The starting design is a 71-residue helical minibinder that lays its first two helices against a largely helical face of the target, a minimal CRISPR polymerase domain-containing protein from an unclassified Flavobacterium.

Target sequence: MHNIYIRIDCDNVGDKIEFALYNDDPETAQKISDSIKINIKWLIDNMNQISKGKVLLIGSDDILFETNEEFFNIQKLENLRQEFFMKTNITLSIGVGISIIDALTNLNIAKISGKNRIILNRHSL

Starting binder sequence: MDEYFKRLERIRRLFEKTGNKELTLFLLNYLRKSARMYYQVMREQGLASEEFEEAFEDIIRRIDELRERVQ

A model of the two together, with the target as the first chain:
Amino acid sequence: MHNIYIRIDCDNVGDKIEFALYNDDPETAQKISDSIKINIKWLIDNMNQISKGKVLLIGSDDILFETNEEFFNIQKLENLRQEFFMKTNITLSIGVGISIIDALTNLNIAKISGKNRIILNRHSL
Amino acid sequence: MDEYFKRLERIRRLFEKTGNKELTLFLLNYLRKSARMYYQVMREQGLASEEFEEAFEDIIRRIDELRERVQ
């Protein structure tokens, strides 16, 4: 049984905050920042519901989650990605792997491939 | 890397103008992640010259220095 690492990153949030500040709209910048804190908490709660595991790292707009083969379900993760977008209008890029480095590599692939997607390698899983 | 140094300077000026520690730290962490991703892509493509690697280390150091000052 292998551990599964899931790295989830909110797309374009920092760009939206910076853009708001440059347009002299600090209220929108703060609203985005406050909203993402709530949305990350929602994301953590839902990850725990769809998969037994634990959060290893919590960033401002990203998380690293650890689970295993027994509890990992790619369709539930895909459903969560879509639910997050429907709730927040923010897309997620997600990398899944059998090591933390593998998950990060797949996240980078998701980002350069157009964002808003899950990348995993079945040969690694 | 020139774009990352320009973005860092803009973040510094935004902090000086607003005094908002939380948003500034968010933007610095966001820039740091973006720079690391760009570095990783360039390295994987065999395009990371010695000058590029030195610039990457420099931007990370400058980001971290500003994070300390903001805190």
């Amino acid at each position: 049984m292998h551990n599964i690492y899931i790295r989830i990153d909110c797309d374009n949030v920092g760009d939206k905050i910076e853009f708001a500040l440059y347009n002299d709209d600090p209220e929108t910048a703060q609203k985005i920042s406050d909203s993402i804190k709530i949305n990350i908490k929602w994301l953590i709660d839902n990850m725990n519901q769809i998969s037994k595991g634990k959060v290893l790292l919590i960033g401002s707009d990203d998380i690293l989650f650890e689970t295993n083969e027994e509890f990992f379900n790619i369709q539930k993760l895909e459903n969560l990605r879509q639910e997050f977008f429907m709730k927040t209008n923010i897309t997620l890029s997600i990398g899944v792997g059998i090591s933390i480095i593998d998950a990060l590599t797949n996240l980078n692939i998701a980002k350069i491939s157009g964002k808003n997607r899950i990348i995993l390698n079945r040969h690694s899983l | 890397m020139d774009e990352y140094f320009k973005r860092l300077e803009r973040i510094r000026r935004l902090f000086e103008k607003t005094g908002n520690k939380e948003l500034t730290l968010f933007l610095l962490n966001y820039l740091r992640k973006s720079a690391r991703m760009y570095y990783q892509v360039m390295r994987e493509q065999g395009l990371a010259s010695e000058e590029f690697e030195e610039a990457f280390e420099d931007i990370i150091r400058r980001i971290d220095e500003l994070r300390e000052r903001v805190q």

All structures and effects on binding are computed, not measured, and reflect how a prediction judges the interface.

On binder helix 1, Arg7, Arg10 and Lys17 pair with an acidic stretch of the target made of Asp15, Glu18 and Asp24, while Leu14 rests on target Leu21. Binder Asn20, in the following loop, hydrogen-bonds to target Gln30. Helix 2 supplies the central packing through Leu23, Phe26, Leu27 and Tyr30. Further along it, Lys33 meets the target's Asp9, Asp61 and Asp62, and binder Met37 and Gln40 reach target Asn108. Each mutant is made from, and compared with, the best design so far, called the parent sequence.

The Arg10Ser/Leu23Ala/Phe26Arg mutant ranks worse than the starting design. It cannot be placed reliably, so only the old contacts offer clues. The swaps remove a salt bridge to target Glu18, shorten the leucine lying on target Ala29 and Gln30, and put a charge where phenylalanine met target Val13, Ile17 and Ile36. Any of these could contribute.

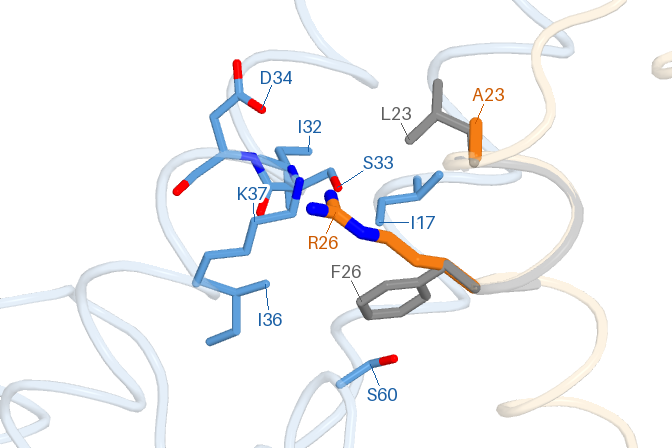
Phe26Arg and Leu23Ala are overlaid on the parent pose near target Ile17, Ser33 and Ile36, with old side chains gray, new ones orange and target residues blue. Dashes in these pictures mark polar contacts in a single prediction; the description keeps to bonds found in a majority of the models.

With Arg7Tyr/Glu22Met, computed binding goes down. In the parent sequence, Arg7 pairs with target Asp15 and Glu18, and binder Glu22 pairs with target Lys37 despite lying near target Asp34. The new arrangement is uncertain, but neither neutral replacement can keep those salt bridges.

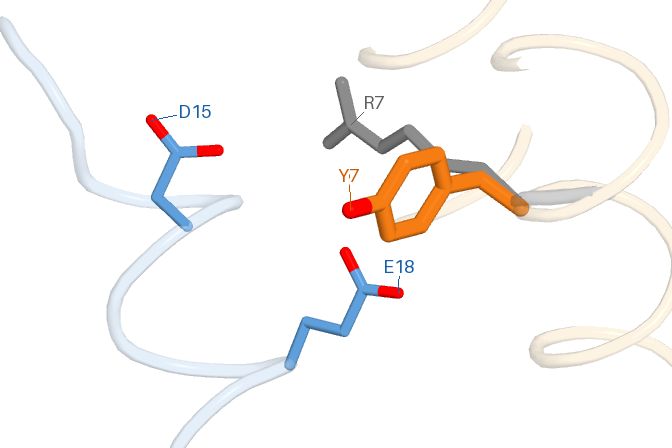
Arg7Tyr is overlaid on the parent pose beside target Asp15 and Glu18.

The calculation disfavors Leu14Phe/Phe26Asn/Leu27Phe and finds no dependable placement for it. A small polar amide replaces the ring against target Val13 and Ile36, while bulkier rings replace the leucines on target Leu21 and around target Gly14. Lost packing and crowding are both plausible.

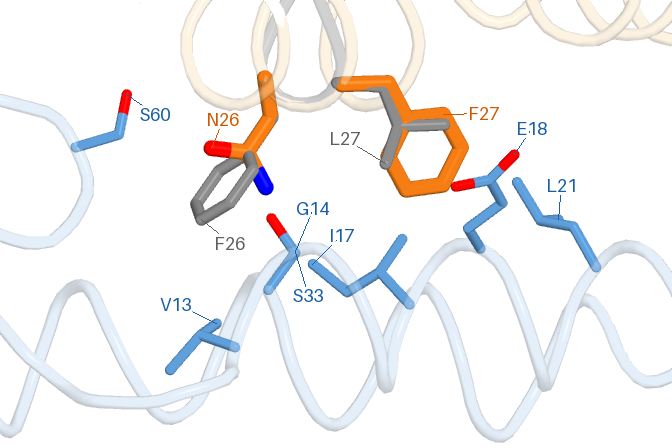
Phe26Asn and Leu27Phe are superimposed on the parent pose near target Val13, Gly14 and Ile17.

Glu22Leu/Leu23Tyr scores below the parent sequence. Its contacts are unresolved, but leucine cannot form the salt bridge to target Lys37, and tyrosine may be too large for the space beside target Ala29 and Gln30.

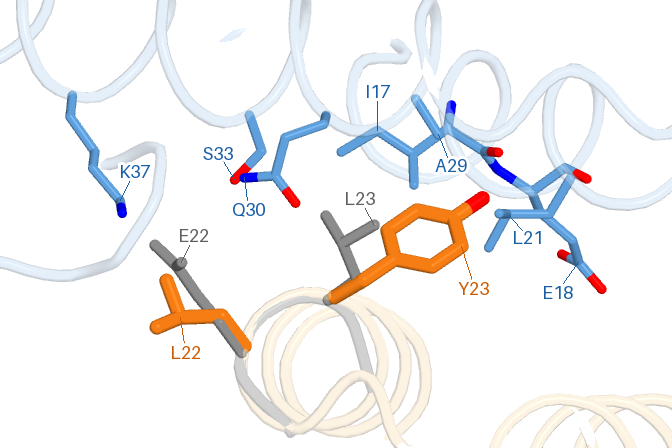
Leu23Tyr and Glu22Leu appear on the parent pose with target Ala29, Gln30 and Lys37.

Ile11Asn/Phe15Trp/Ser34Lys ranks better and becomes the parent sequence. None of the original residues has a steady target contact, and among the new ones only Asn11 grazes target Glu18. The contacts do not explain the gain, although an added lysine may suit this acidic surface.

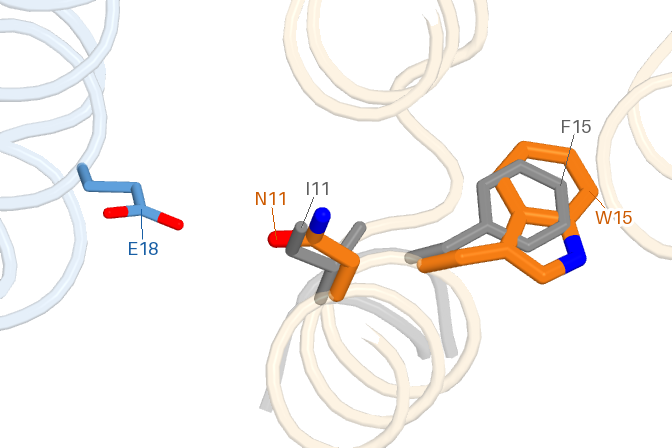
Ile11Asn and Phe15Trp are shown with target Glu18.

For Phe26Ser/Asn29Gln, computed binding goes down sharply, and no reliable pose emerges. Binder Asn29 only brushes target Ser60, whereas binder Phe26 spans target Val13, Ile17, Ile36, Ser60 and Asp61. Leaving that pocket to a small serine is the likelier cause, though the swaps are not tested separately.

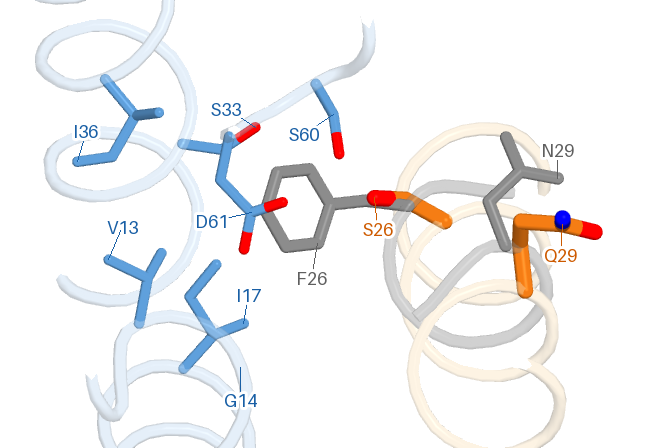
Phe26Ser and Asn29Gln are shown among target Val13, Ile17, Ser60 and Asp61.

Leu27Tyr/Val41Glu scores far below the parent sequence. There, Leu27 lies against target Gly14 and Ile17, and binder Val41 against target Asn108. The mutant's position is unclear, but a bulky phenol and a carboxylate may fit poorly where compact nonpolar groups sat.

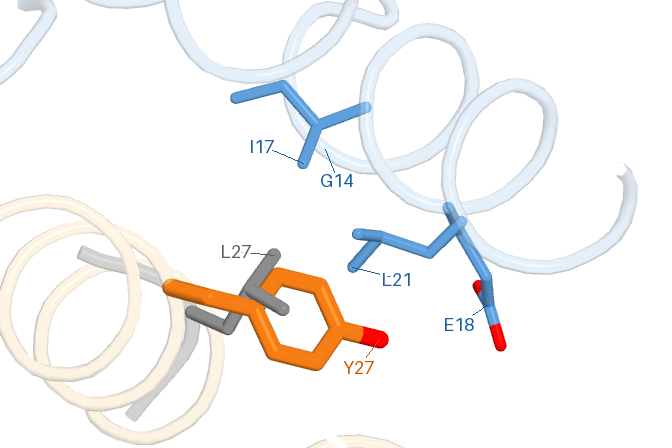
Leu27Tyr is drawn with target Gly14, Ile17, Glu18 and Leu21.

The calculation favors Gln40Phe/Gln45Glu, and both swaps are carried forward. Gln40, which by this stage rests on target Leu104, gives way to a ring lying across target Thr105 and Asn108. Binder Met37 gains contact with target Ile112, while binder Leu14 loses its packing against target Leu21. Position 45 has no steady contact before or after, so the broad aromatic face is the more plausible contributor, though its effect is not isolated.

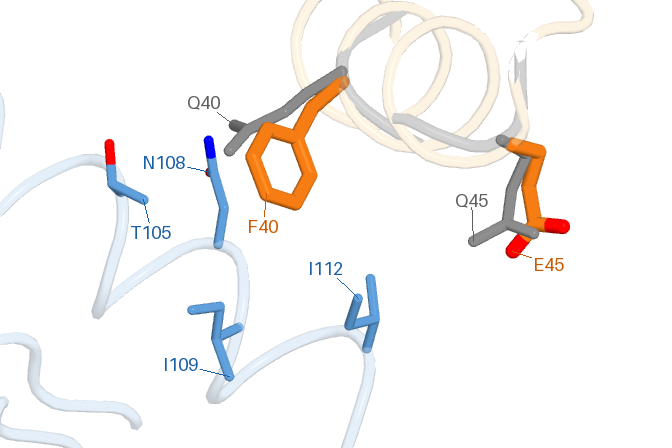
Gln40Phe and Gln45Glu are shown with target Thr105, Asn108 and Ile109, the old binder overlaid on the new pose.

With Tyr30His/Met37Leu, computed binding goes up, giving a new parent sequence. His30 keeps tyrosine's contact with target Gly14 and its hydrogen bonds to the side chain and backbone of target Asp15. Binder Leu37 holds target Asn108 and Lys111 but no longer reaches Ile112, and binder Arg7 loses its salt bridge to target Glu18. No added contact explains the result, but the more compact side chains may fit more easily.

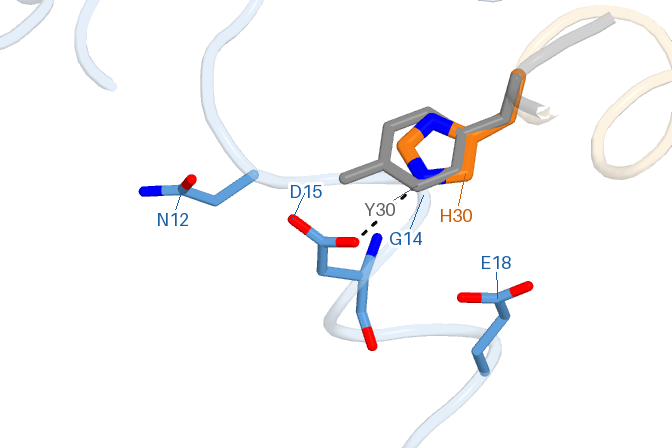
Tyr30His is shown beside target Gly14, Asp15 and Glu18.

Asn20Leu/Glu57Arg ranks far worse. Leucine cannot make the loop's hydrogen bond to target Gln30, and position 57, on helix 3, has no steady contact in either form. Binder Phe40 gains target Ile109, but hydrogen bonds from binder Arg10 to target Tyr22 and from binder His30 to the target Asp15 backbone disappear. The loop asparagine may help seat both helices.

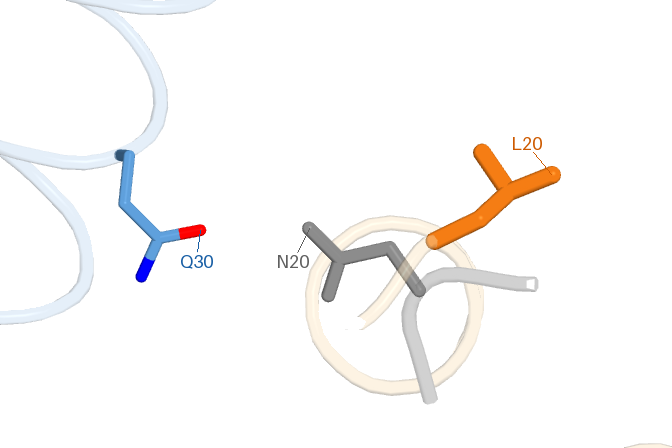
Asn20Leu is drawn with target Gln30.

Leu14Phe/Leu37Tyr scores below the parent sequence. Phe14 makes fuller contact with target Leu21, while binder Tyr37 keeps target Lys111 and trades Asn108 for Ile112. Elsewhere, new polar contacts form with target Glu18 and Ser33, but hydrogen bonds to target Tyr22 and Gln30 break, and binder Leu27 moves from target Ile17 to Glu18. The larger rings seem to rearrange the interface without improving its fit.

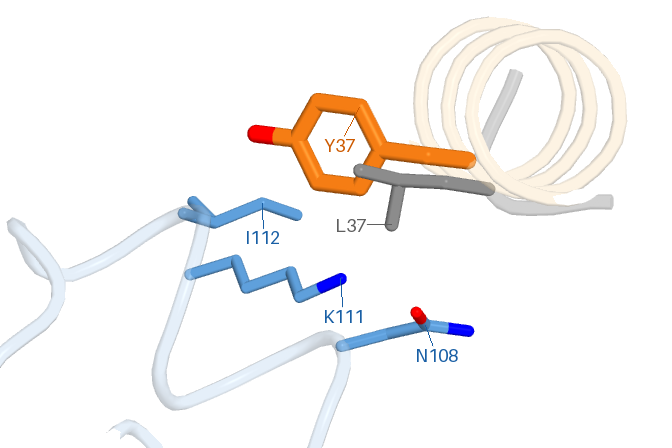
Leu37Tyr is shown against target Asn108, Lys111 and Ile112.

Arg7Asp/His30Arg/Phe40Gln is strongly disfavored by the calculation, and its docking is uncertain. The swaps bring an acid near target Glu18, replace the histidine bonded to target Asp15 with a long flexible chain, and remove the ring from target Thr105 and Asn108. Each is a possible liability.

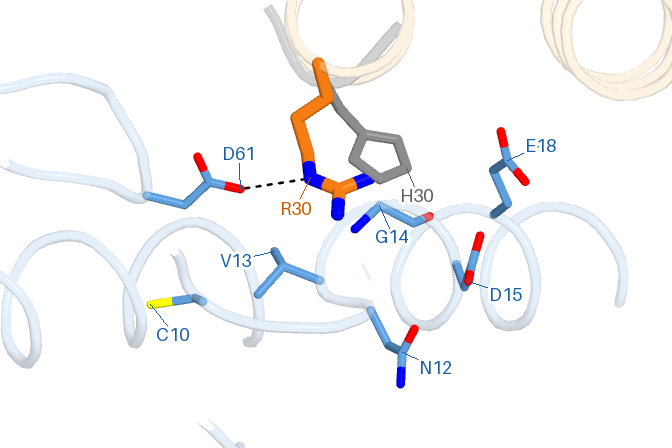
His30Arg is drawn among target Gly14, Asp15, Glu18 and Asp61.

Arg7Ser/Phe26Met/Lys34Arg ranks worse. Ser7 gives up arginine's light contact with the target. Binder Met26 retains target Ile17, Ile36 and Ser60 and adds Ser33, but loses Val13 and Asp61. Binder Lys34 forms a salt bridge with target Asp15 in the current parent sequence, whereas Arg34 only skims target Glu18. Binder His30 also loses its bond to that aspartate's backbone, so a looser hold there may contribute.

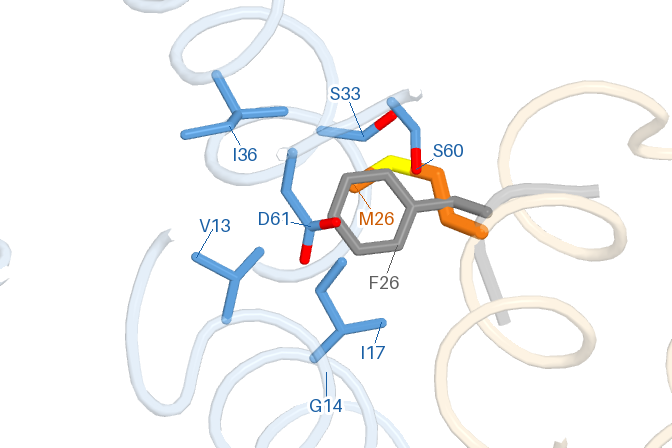
Phe26Met is shown with target Val13, Ile17, Ser33 and Ile36.

For His30Leu/Leu37Thr, computed binding goes down steeply. Leu30 has no side-chain group to bond with target Asp15 and lies instead on target Val13 and Asp61. Binder Thr37 leaves target Asn108 and Lys111 for a faint contact with Leu104. The whole binder shifts, and new helix 1 salt bridges apparently fail to make up for the lost hydrogen bonds and packing.

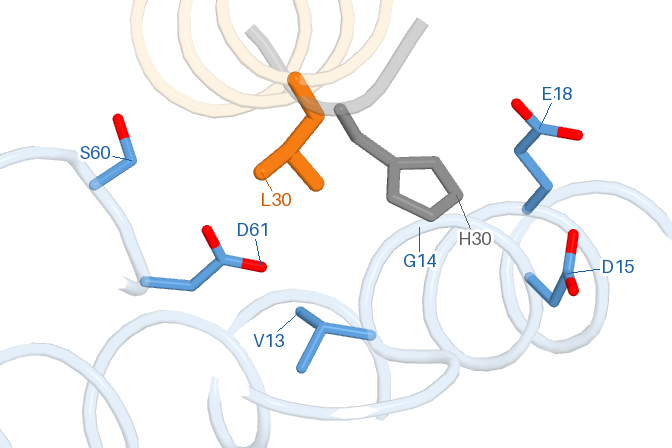
His30Leu appears with target Val13, Asp15 and Asp61.

Leu14His/Phe40Arg scores far below the parent sequence. His14 settles against target Leu21, binder Arg40 still lies on target Thr105 and Asn108, and contacts are added elsewhere, so the contact pattern does not explain the drop. One possibility is that these polar groups pay a price for shedding water where nonpolar ones did not.

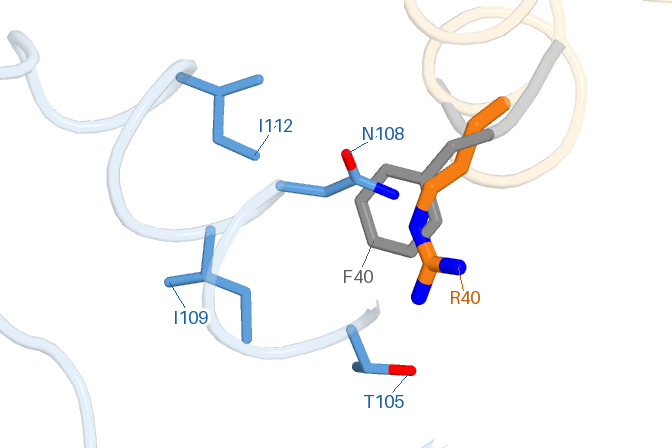
Phe40Arg is drawn beside target Thr105, Asn108 and Ile109.

Glu22Asp/Lys34Tyr ranks far worse and yields no trustworthy pose. Both original residues make salt bridges. The shorter aspartate may struggle to reach target Lys37 while still being repelled by target Asp34, and tyrosine offers no positive charge to target Asp15.

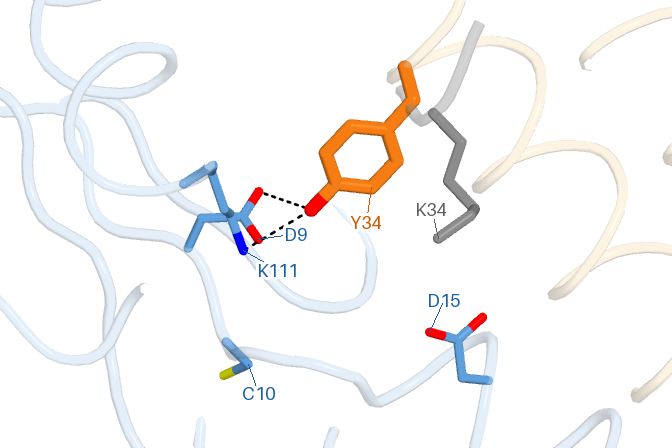
Lys34Tyr is shown with target Asp9, Asp15 and Lys111.

Leu14Ile/Phe26His scores above the parent sequence and replaces it. Ile14 lies against target Leu21 and Tyr22, where leucine only brushed the former. Binder His26 gives up target Val13 and Ile36 but keeps Ile17, Ser60 and Asp61, adding a hydrogen bond to that aspartate. Binder Arg7 also regains its salt bridge to target Glu18. A polar ring plausibly suits this partly acidic pocket, though either swap could account for the gain.

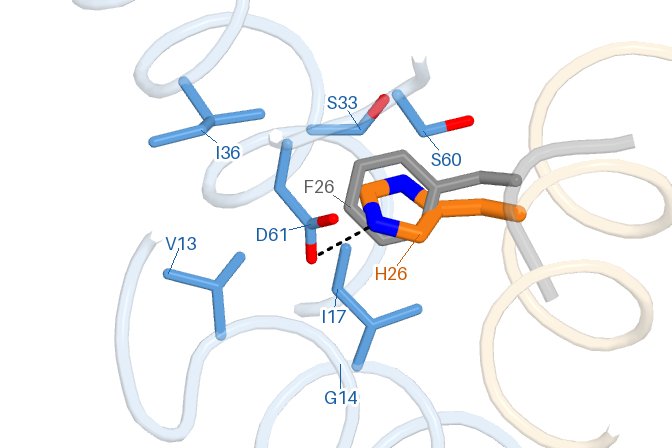
Phe26His is drawn among target Ile17, Ile36, Ser60 and Asp61.

The calculation strongly disfavors Leu23Met/Leu27Ser/Phe40Val, leaving its placement in doubt. In the parent sequence, both leucines contact target Leu21, and binder Phe40 covers target Thr105, Asn108 and Ile109. Shrinking two of these side chains and making the other more flexible probably erodes packing at both ends of the helix 2 interface.

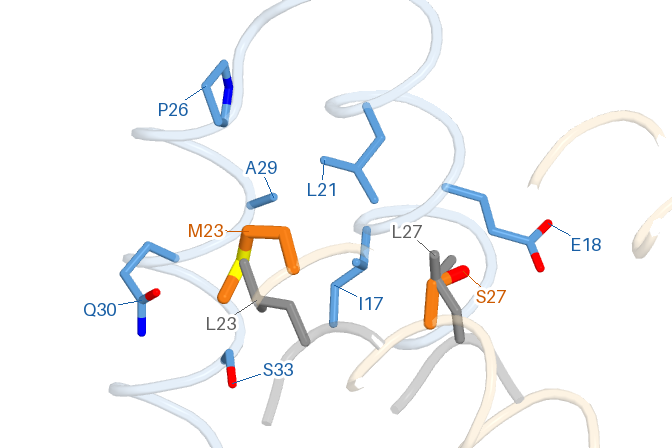
Leu23Met and Leu27Ser are shown near target Glu18, Leu21, Ala29 and Gln30.

With Arg7Lys/Leu27Tyr, computed binding goes down by a wide margin. Lys7 keeps the salt bridge to target Glu18, and binder Tyr27 keeps leucine's packing partners while adding a hydrogen bond to that glutamate. However, binder positions 7 and 10 lose their hydrogen bonds to target Tyr22, and binder Glu22 loses its bond to target Gln30 and its packing against Lys37. Both mutants carrying Tyr27 rank far worse, which suggests, without isolating it, that the ring disturbs the surrounding fit.

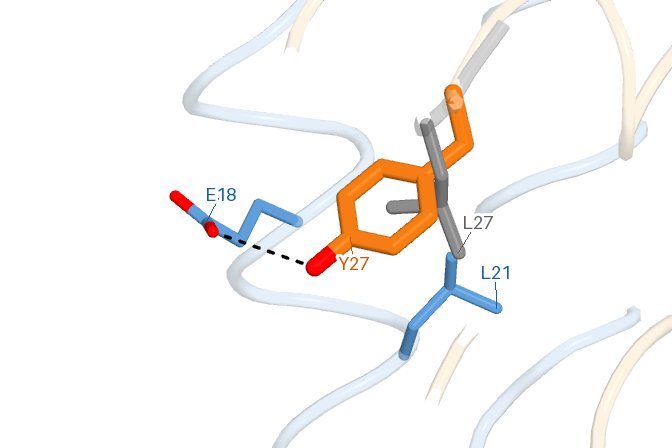
Leu27Tyr appears beside target Glu18 and Leu21.

The best design overall carries Ile11Asn/Leu14Ile/Phe15Trp/Phe26His/Tyr30His/Ser34Lys/Met37Leu/Gln40Phe/Gln45Glu. It ranks far better than the starting design, and its interface is predicted with confidence.

Final binder sequence: MDEYFKRLERNRRIWEKTGNKELTLHLLNHLRKKARLYYFVMREEGLASEEFEEAFEDIIRRIDELRERVQ

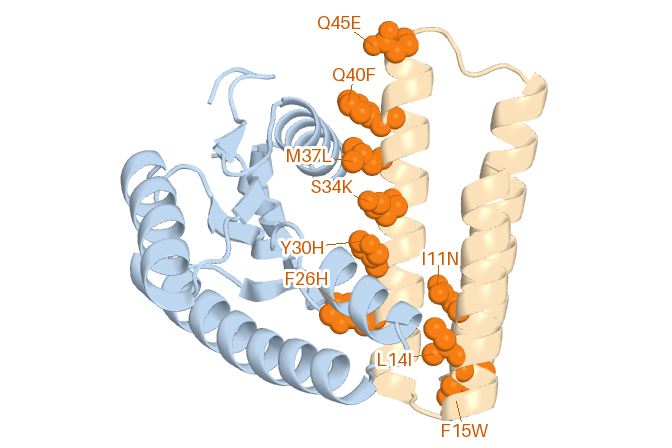
The whole final complex is shown with the target pale blue, the binder pale orange and the side chains that differ from the start as orange spheres.

Against this target, the predictions favor a central helix that offers hydrogen bonds and positive charge to the acidic patch, with nonpolar packing on either side. Because the swaps come in groups, preferences at single positions remain inferences. In the middle, the favored binder has histidines at 26 and 30, bonded to target Asp61 and Asp15 respectively, and lysines at 33 and 34, which together engage target Asp9, Asp15, Asp61 and Asp62. On one side, binder leucines at 23 and 27 cover the surface around target Leu21. On the other, binder Leu37 and an aromatic ring at 40 cover the target helix from Thr105 to Lys111.

At the edge, the favored design uses Arg7, Arg10, Asn11 and a branched aliphatic residue at 14 to hold the stretch from target Glu18 to Tyr22. It also keeps binder Lys17, Asn20 and Glu22 paired with target Asp24, Gln30 and Lys37, respectively. The predictions argue against serine, asparagine or flexible chains at binder position 26, aromatic bulk or small side chains at 23, 27 and 37, leucine or arginine at 30, and giving up the ring at 40 or the polar contacts at 20, 22 and 34. Added contacts alone do not assure a better rank, especially when existing hydrogen bonds are lost in exchange.